Interviewer: The target is an acyl carrier protein from Pseudomonas: MSNTILRLIEESMEADENTVSLGQVLEWDSIAVVTFMALVDERLGKTISADRLNKCETVDEVVELVAA

The starting nanobody, numbered sequentially, is: QVQLVETGGGLVQPGGSLKLSCAASGSLSDYGIFGWYRQAPGKQRELVATMNPSGNEYSEDSVKGRFTISRDNAKNTVYLQMNSLKPEDTAVYYCNAIDVGYTIQTYWGQGTQVTVSS

The two are predicted to dock like this:
């Protein structure tokens, strides 16, 4: 699950595979955030809260939010 | 191929209301998420509100309680109801759609001007 979520973060940011990892501070713009929400809904069947997602500052927090 | 067309912008007095429309040429059910963004003179484009296919909405703090995003699937149209308008809401408003089917595709409208001034 965690690895799958990392790949979706990378895809939403148009980053290269394996460039996003646990322990990183996550800096992404609002279009990447919105793209990630769309990806999680389509690929994982989950709806995540934009309010909660926008409060995430690290990759770990995003992974926890999606995995919960 | 998706085209987005915004309408409903205009000049309005402080405290007034406007309803923006974003007509999509394709089915709204084919997209993962819709959004409204705005860009004021000299500023970067900022997110205003989003709606996912399930109808969950989000609005930025600066517009929360005043702006409401909604959709009409039969008309393939997304709306932004703007109430209690303030001069700082003056901007070009853009509709956005993201399709995450086989590839990620991002679509933008041409924008509609909203001016709040007495």

Designer: All structures and binding outcomes here are computed estimates, and none has been measured.

Interviewer: The first round mutates the binder's tyrosine 58 to glutamine and glycine 101 to arginine. Tyr58 in CDR2 contacts target Ala50, Asp51 and Asn54; Gly101 in CDR3 grazes target Arg43. Keep or toss?

Designer: Keep; predicted binding improves, making this the current lead. Gln58 hydrogen-bonds to target Ser49 and the neighboring backbone, while Arg101 brushes target Glu42. Either mutation could be responsible.

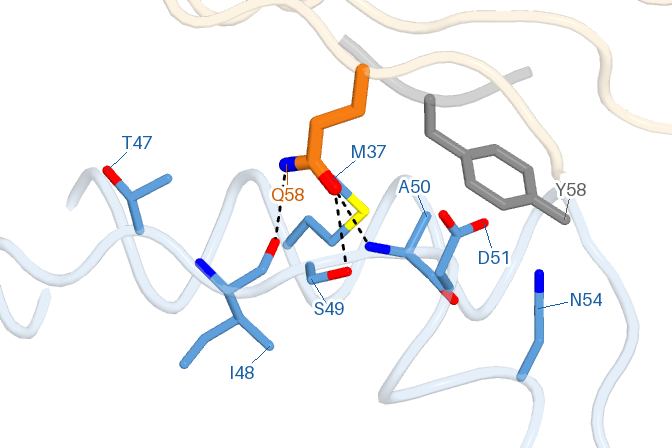
Tyrosine 58 to glutamine near target Ile48, Ser49 and Ala50, with the old side chain gray, the new orange and the target blue. Only one of the repeated predictions is pictured each time, with dashes for its possible hydrogen bonds; only those that persist from model to model count as bonds in the text.

Interviewer: Asn52 in CDR2 only skims target Asp41 and Thr47. If we introduce asparagine 52 to histidine, should we expect improvement?

Designer: No, expect no meaningful change, so the lead stays. Histidine meets target Met37 and Thr47 and bonds to the Ile48 backbone, but those contacts apparently add little.

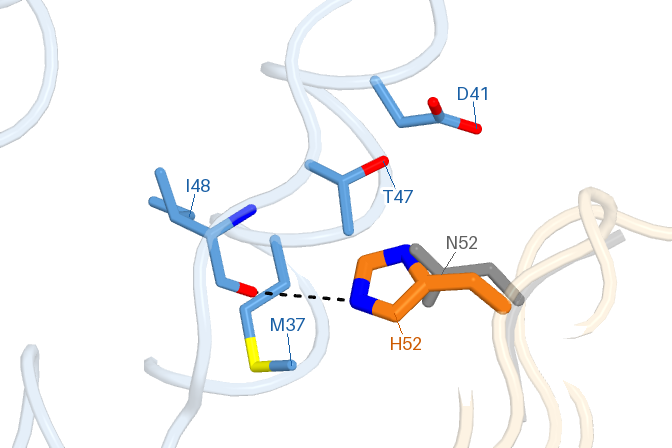
Asparagine 52 to histidine near target Met37, Thr47 and Ile48.

Interviewer: Gln58 has its hydrogen bonds, and Ile98 in CDR3 rests on target Val34 and Thr35. Would glutamine 58 to phenylalanine with isoleucine 98 to leucine be expected to raise or lower binding?

Designer: Lower it, most likely. Leu98 keeps the same partners. Phe58 lies against target Ala50 and Asp51 but cannot replace glutamine's hydrogen bonds, which may explain the decline.

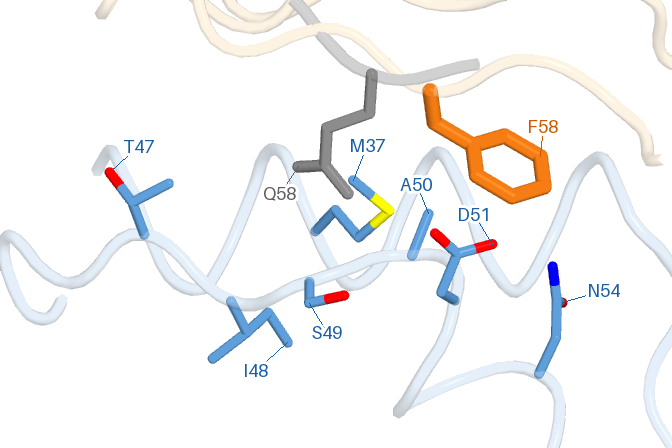
Glutamine 58 to phenylalanine near target Ser49, Ala50 and Asp51.

Interviewer: Next come isoleucine 33 to phenylalanine, asparagine 52 to arginine and glutamine 58 to tyrosine. Ile33 in CDR1 covers target Val34, Met37 and Ala38; the others sit as before. Keep or toss?

Designer: Keep; modelled binding improves, and all three carry forward. Phe33 extends to target Asp41, and Tyr58 regains its original contacts. Arg52 bonds to the target's Ile48 backbone and forms a salt bridge with Asp41. That charge pairing, which histidine lacked, plausibly contributes.

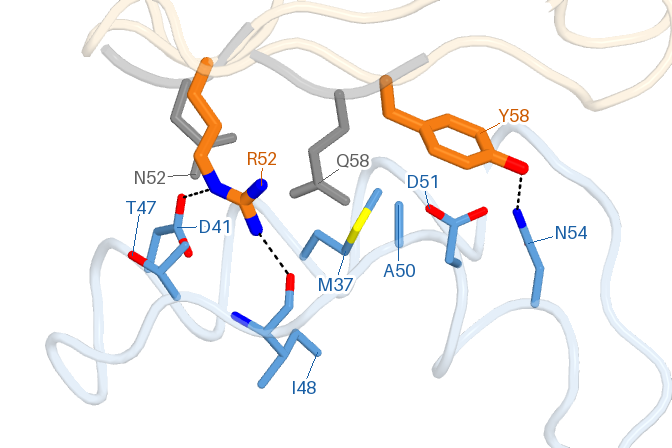
Glutamine 58 to tyrosine and asparagine 52 to arginine near target Asp41, Ile48 and Asn54.

Interviewer: Pro53 in CDR2 has no steady contact. Should we expect proline 53 to serine to help?

Designer: No, expect essentially the same binding. Serine makes no lasting contact either, so proline stays.

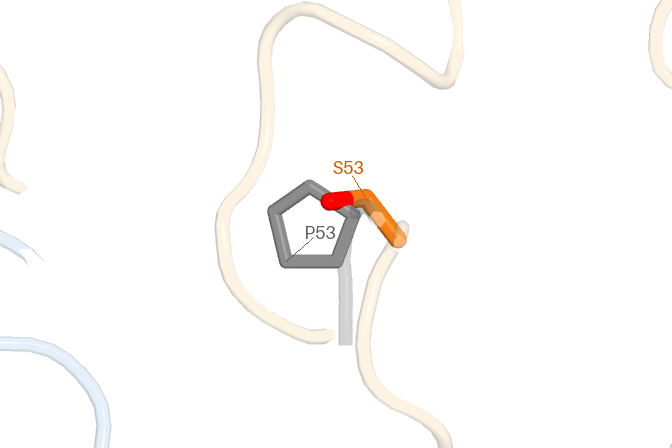
Proline 53 to serine, with no target residue close enough to draw.

Interviewer: Ile98 now rests on target Val34 alone. Would isoleucine 98 to serine be predicted to raise or lower binding?

Designer: Lower it sharply, most likely. No reliable binding arrangement emerges. Small, polar serine probably leaves a gap against the target's hydrophobic helix face.

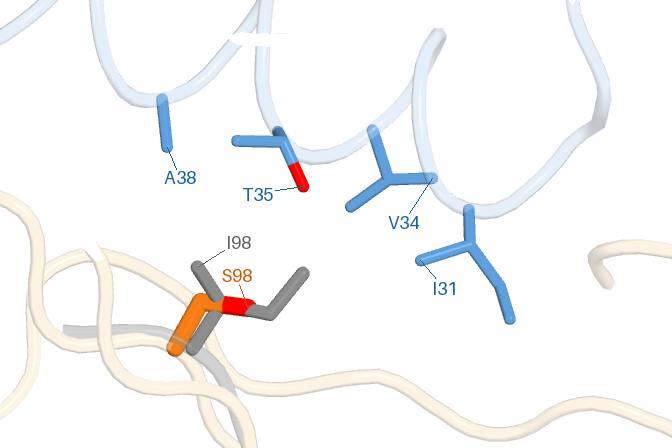
Isoleucine 98 to serine near target Val34 and Thr35.

Interviewer: Gly32 in CDR1 makes no consistent contact. Glycine 32 to asparagine: keep or toss?

Designer: Keep; predicted binding improves, giving a new lead. Asn32 sits against target Ala38 and hydrogen-bonds to Glu42, which binder Arg101 now also leans on. The amide seems to supply a partner for that acid where glycine had no side chain to offer.

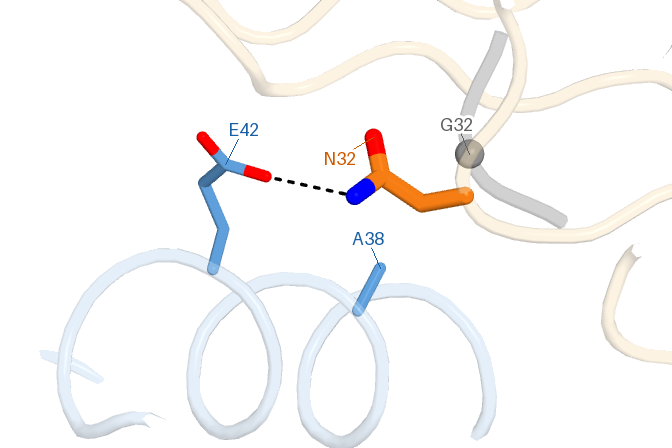
Glycine 32 to asparagine near target Ala38 and Glu42.

Interviewer: Arg52 pairs with target Asp41. In CDR3, Val100 contacts target Ala38, Leu39 and Glu42, and Ile104 contacts Glu11, Thr35 and Leu39. Should arginine 52 to histidine, valine 100 to serine and isoleucine 104 to arginine bring improvement?

Designer: No, expect a steep decline. The complex cannot be placed with confidence. Removing the salt bridge and both hydrophobic neighbors of target Leu39 may simply be too much at once.

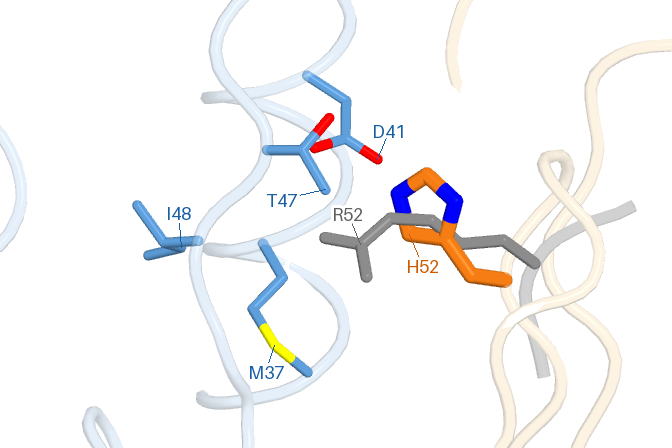
Arginine 52 to histidine, overlaid on the earlier design's pose, near target Asp41 and Ile48.

Interviewer: Arg52 has its salt bridge, and Tyr58 touches target Ala50, Asp51 and Asn54. Would arginine 52 to tyrosine with tyrosine 58 to arginine be expected to raise or lower binding?

Designer: Lower it greatly, the prediction says. Tyr52 keeps the backbone bond but has no charge for target Asp41. Arg58 finds no steady partner, and binder Lys64 loses its salt bridge to target Asp51. Positive charge apparently needs the right placement.

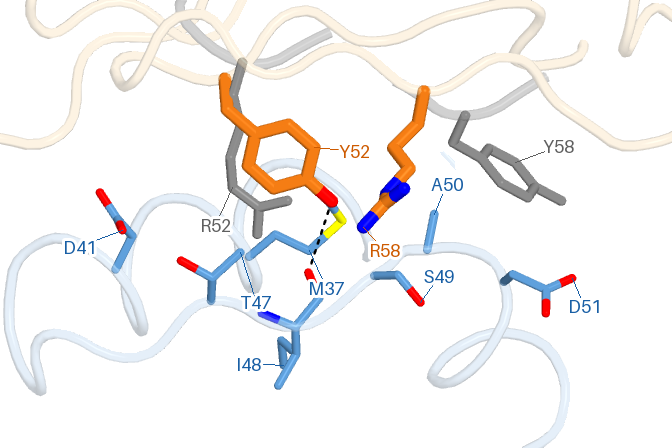
Arginine 52 to tyrosine and tyrosine 58 to arginine near target Asp41 and Asp51.

Interviewer: Now take asparagine 32 to isoleucine, arginine 52 to isoleucine, valine 100 to isoleucine and isoleucine 104 to asparagine. The first two bond to target Glu42 and Asp41 respectively; the others flank Leu39. Keep or toss?

Designer: Toss; predicted binding is far worse, and the binder shifts. Ile32 loses contact, Ile52 cannot pair with the acid, and neither Ile100 nor Asn104 reaches target Leu39. Polar and hydrophobic groups seem to be in each other's places.

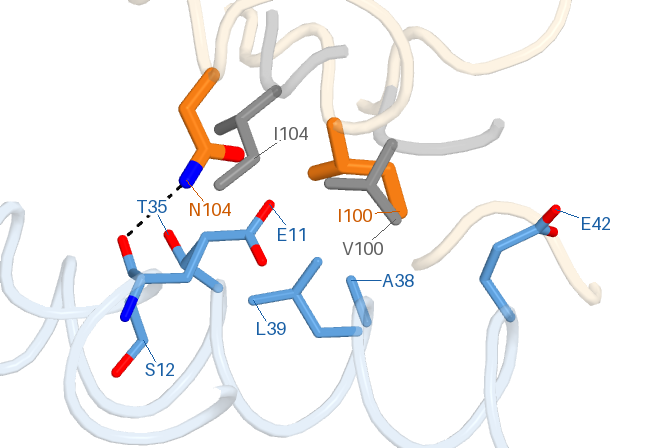
Valine 100 to isoleucine and isoleucine 104 to asparagine near target Glu11, Ala38 and Leu39.

Interviewer: What about asparagine 32 to threonine, phenylalanine 33 to arginine, tyrosine 58 to valine and tyrosine 102 to serine? Asn32 and Phe33 share target Ala38, Tyr58 covers Ala50, and Tyr102 in CDR3 grazes Arg43. Should we expect improvement?

Designer: No, expect a large decline, with no dependable model of the complex. Arg33 puts charge against a hydrophobic patch and is one suspect among the four.

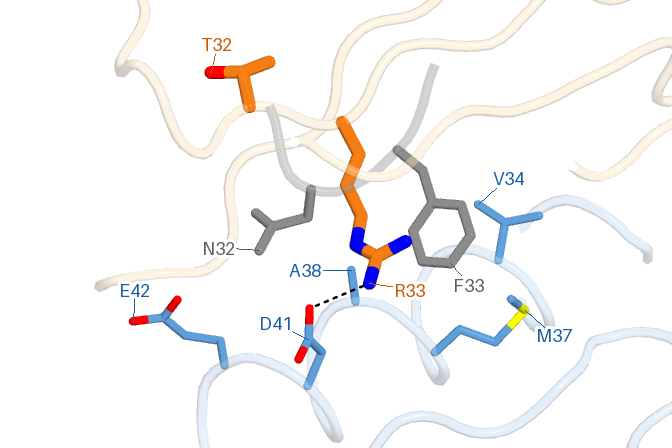
Phenylalanine 33 to arginine and asparagine 32 to threonine near target Val34, Met37 and Glu42.

Interviewer: Asn32 bonds to target Glu42, and Phe33 spans Val34, Met37 and Ala38. Would asparagine 32 to histidine with phenylalanine 33 to proline raise or lower predicted binding?

Designer: Lower it a lot, most likely. His32 holds no contact, Pro33 only brushes target Ala38, and Arg52's salt bridge disappears. Proline is probably too compact to cover this patch.

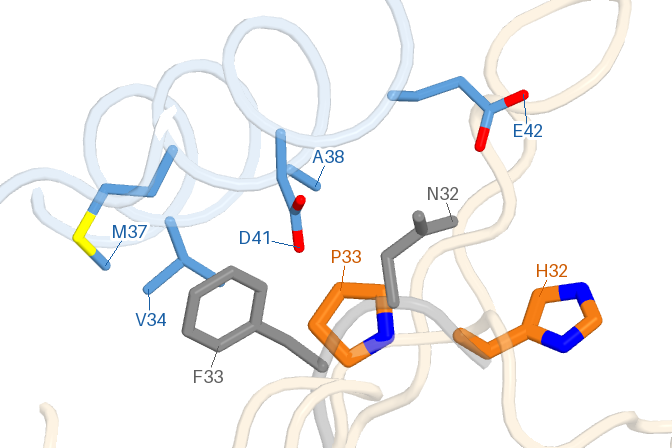
Phenylalanine 33 to proline and asparagine 32 to histidine near target Met37, Ala38 and Glu42.

Interviewer: Consider tyrosine 58 to phenylalanine, isoleucine 98 to leucine, aspartate 99 to arginine and threonine 106 to histidine. Tyr58 bonds to target Asn54 and Ile98 touches Val34, while CDR3's Asp99 and Thr106 lack steady contacts. Keep or toss?

Designer: Keep; computed binding improves, and this becomes the current lead. Phe58 retains only target Ala50, but Leu98 spans Val34, Thr35 and Ala38. His106 rests on target Ile31 and hydrogen-bonds to Thr35. Arg99 makes no lasting contact, though its charge may suit this acidic target. Phe58 and Leu98 fared worse together earlier, so the other mutations or the changed surroundings probably matter.

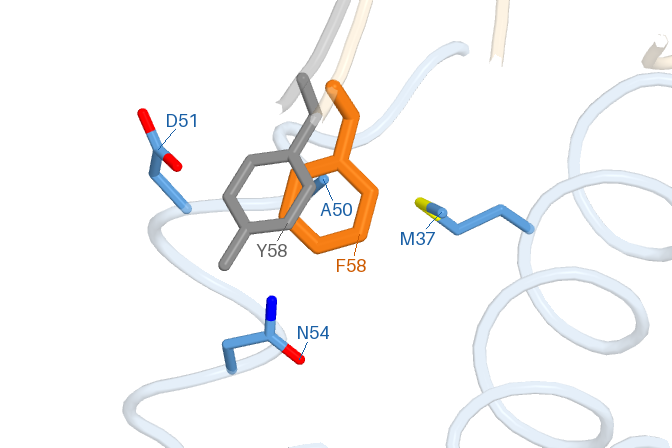
Tyrosine 58 to phenylalanine near target Ala50, Asp51 and Asn54.

Interviewer: Arg52 and Arg101 now form salt bridges with target Asp41 and Glu42, and Leu98 lies on the helix. Should arginine 52 to histidine, leucine 98 to tyrosine and arginine 101 to tyrosine improve things?

Designer: No, expect a severe decline; the binder finds no convincing position. Both charge pairs are removed, and Tyr98 may be too bulky.

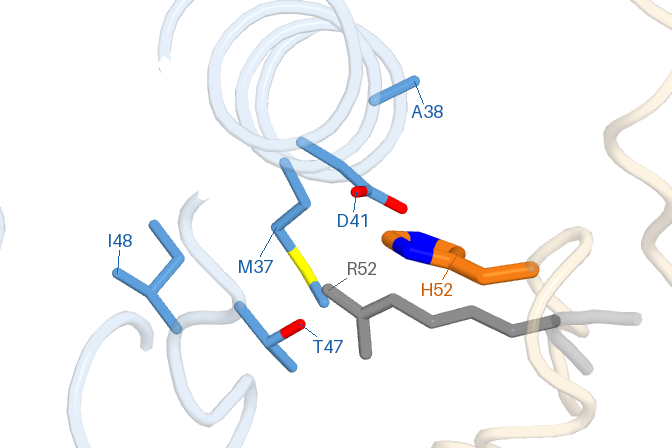
Arginine 52 to histidine near target Asp41 and Ile48.

Interviewer: Binder Thr50 in CDR2 touches target Val34, and Phe58 touches target Ala50. Would threonine 50 to isoleucine with phenylalanine 58 to valine be expected to raise or lower binding?

Designer: Lower it, most likely. Ile50 adds target Met37, but Val58 hardly reaches Ala50, and Leu98 loses target Thr35. The ring's lost reach may outweigh the added contact.

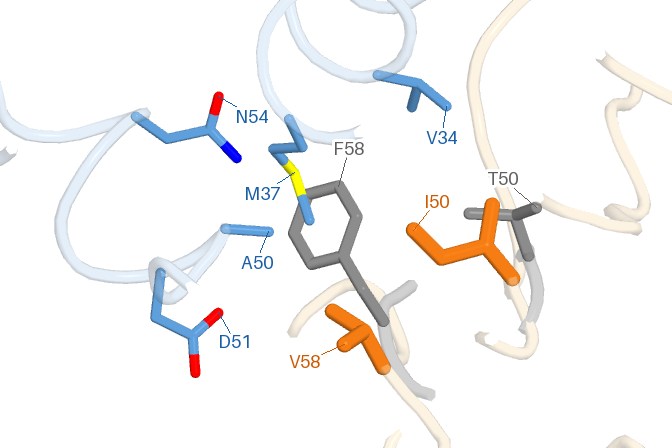
Phenylalanine 58 to valine and threonine 50 to isoleucine near target Val34, Met37 and Ala50.

Interviewer: Take threonine 50 to serine, arginine 52 to tyrosine, valine 100 to isoleucine and histidine 106 to arginine. The old residues contact target Val34, Asp41, Leu39 and Ile31 respectively. Keep or toss?

Designer: Toss; predicted binding falls heavily. Ile100 keeps valine's partners, and Arg106 gains a salt bridge to target Glu14. However, Ser50 loses contact, Tyr52 gives up the Asp41 pairing, and Phe33 slips off target Met37 and Ala38. A new bridge at the edge apparently cannot offset those central losses.

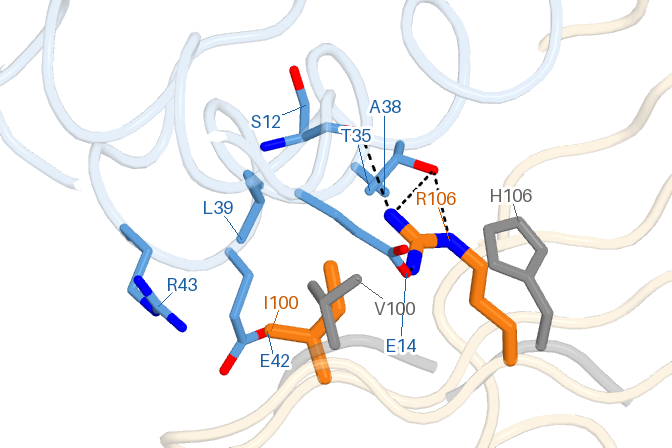
Valine 100 to isoleucine and histidine 106 to arginine near target Glu14, Thr35 and Leu39.

Interviewer: Which design is best overall?

Designer: The lead from round thirteen, predicted to bind far better than the start. It carries Asn32, Phe33, Arg52, Phe58, Leu98, Arg99, Arg101 and His106: QVQLVETGGGLVQPGGSLKLSCAASGSLSDYNFFGWYRQAPGKQRELVATMRPSGNEFSEDSVKGRFTISRDNAKNTVYLQMNSLKPEDTAVYYCNALRVRYTIQHYWGQGTQVTVSS

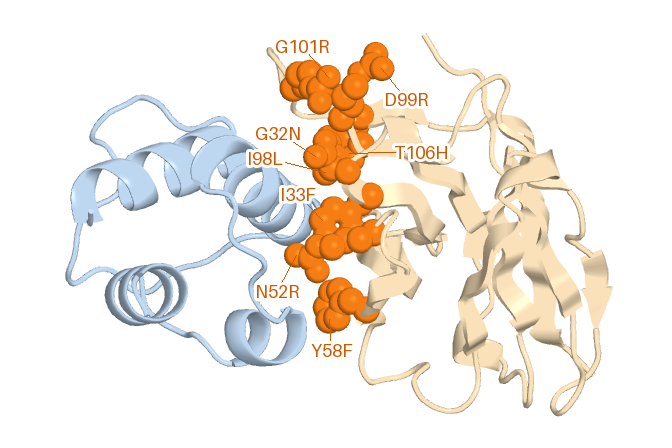
The final complex, with the target pale blue, the binder pale orange and side chains that differ from the start as orange spheres.

Interviewer: What does this target want from a binder?

Designer: The predictions favor hydrophobic cover along its Ile31 to Leu39 helix face, from binder Phe33, Leu98, Val100 and Ile104 and framework Tyr37, Leu47 and Trp108. Around that, they favor well-placed polar partners: Arg52 for target Asp41, Asn32 and Arg101 for Glu42, Lys64 for Asp51, and His106 for Thr35. Binder position 58 accommodates an aromatic ring or glutamine, depending on context.

They disfavor small or charged replacements in the hydrophobic center and giving up Arg52. Most of this rests on combined mutations; the clearest single-position evidence favors asparagine over glycine at 32 and a hydrophobic side chain over serine at 98.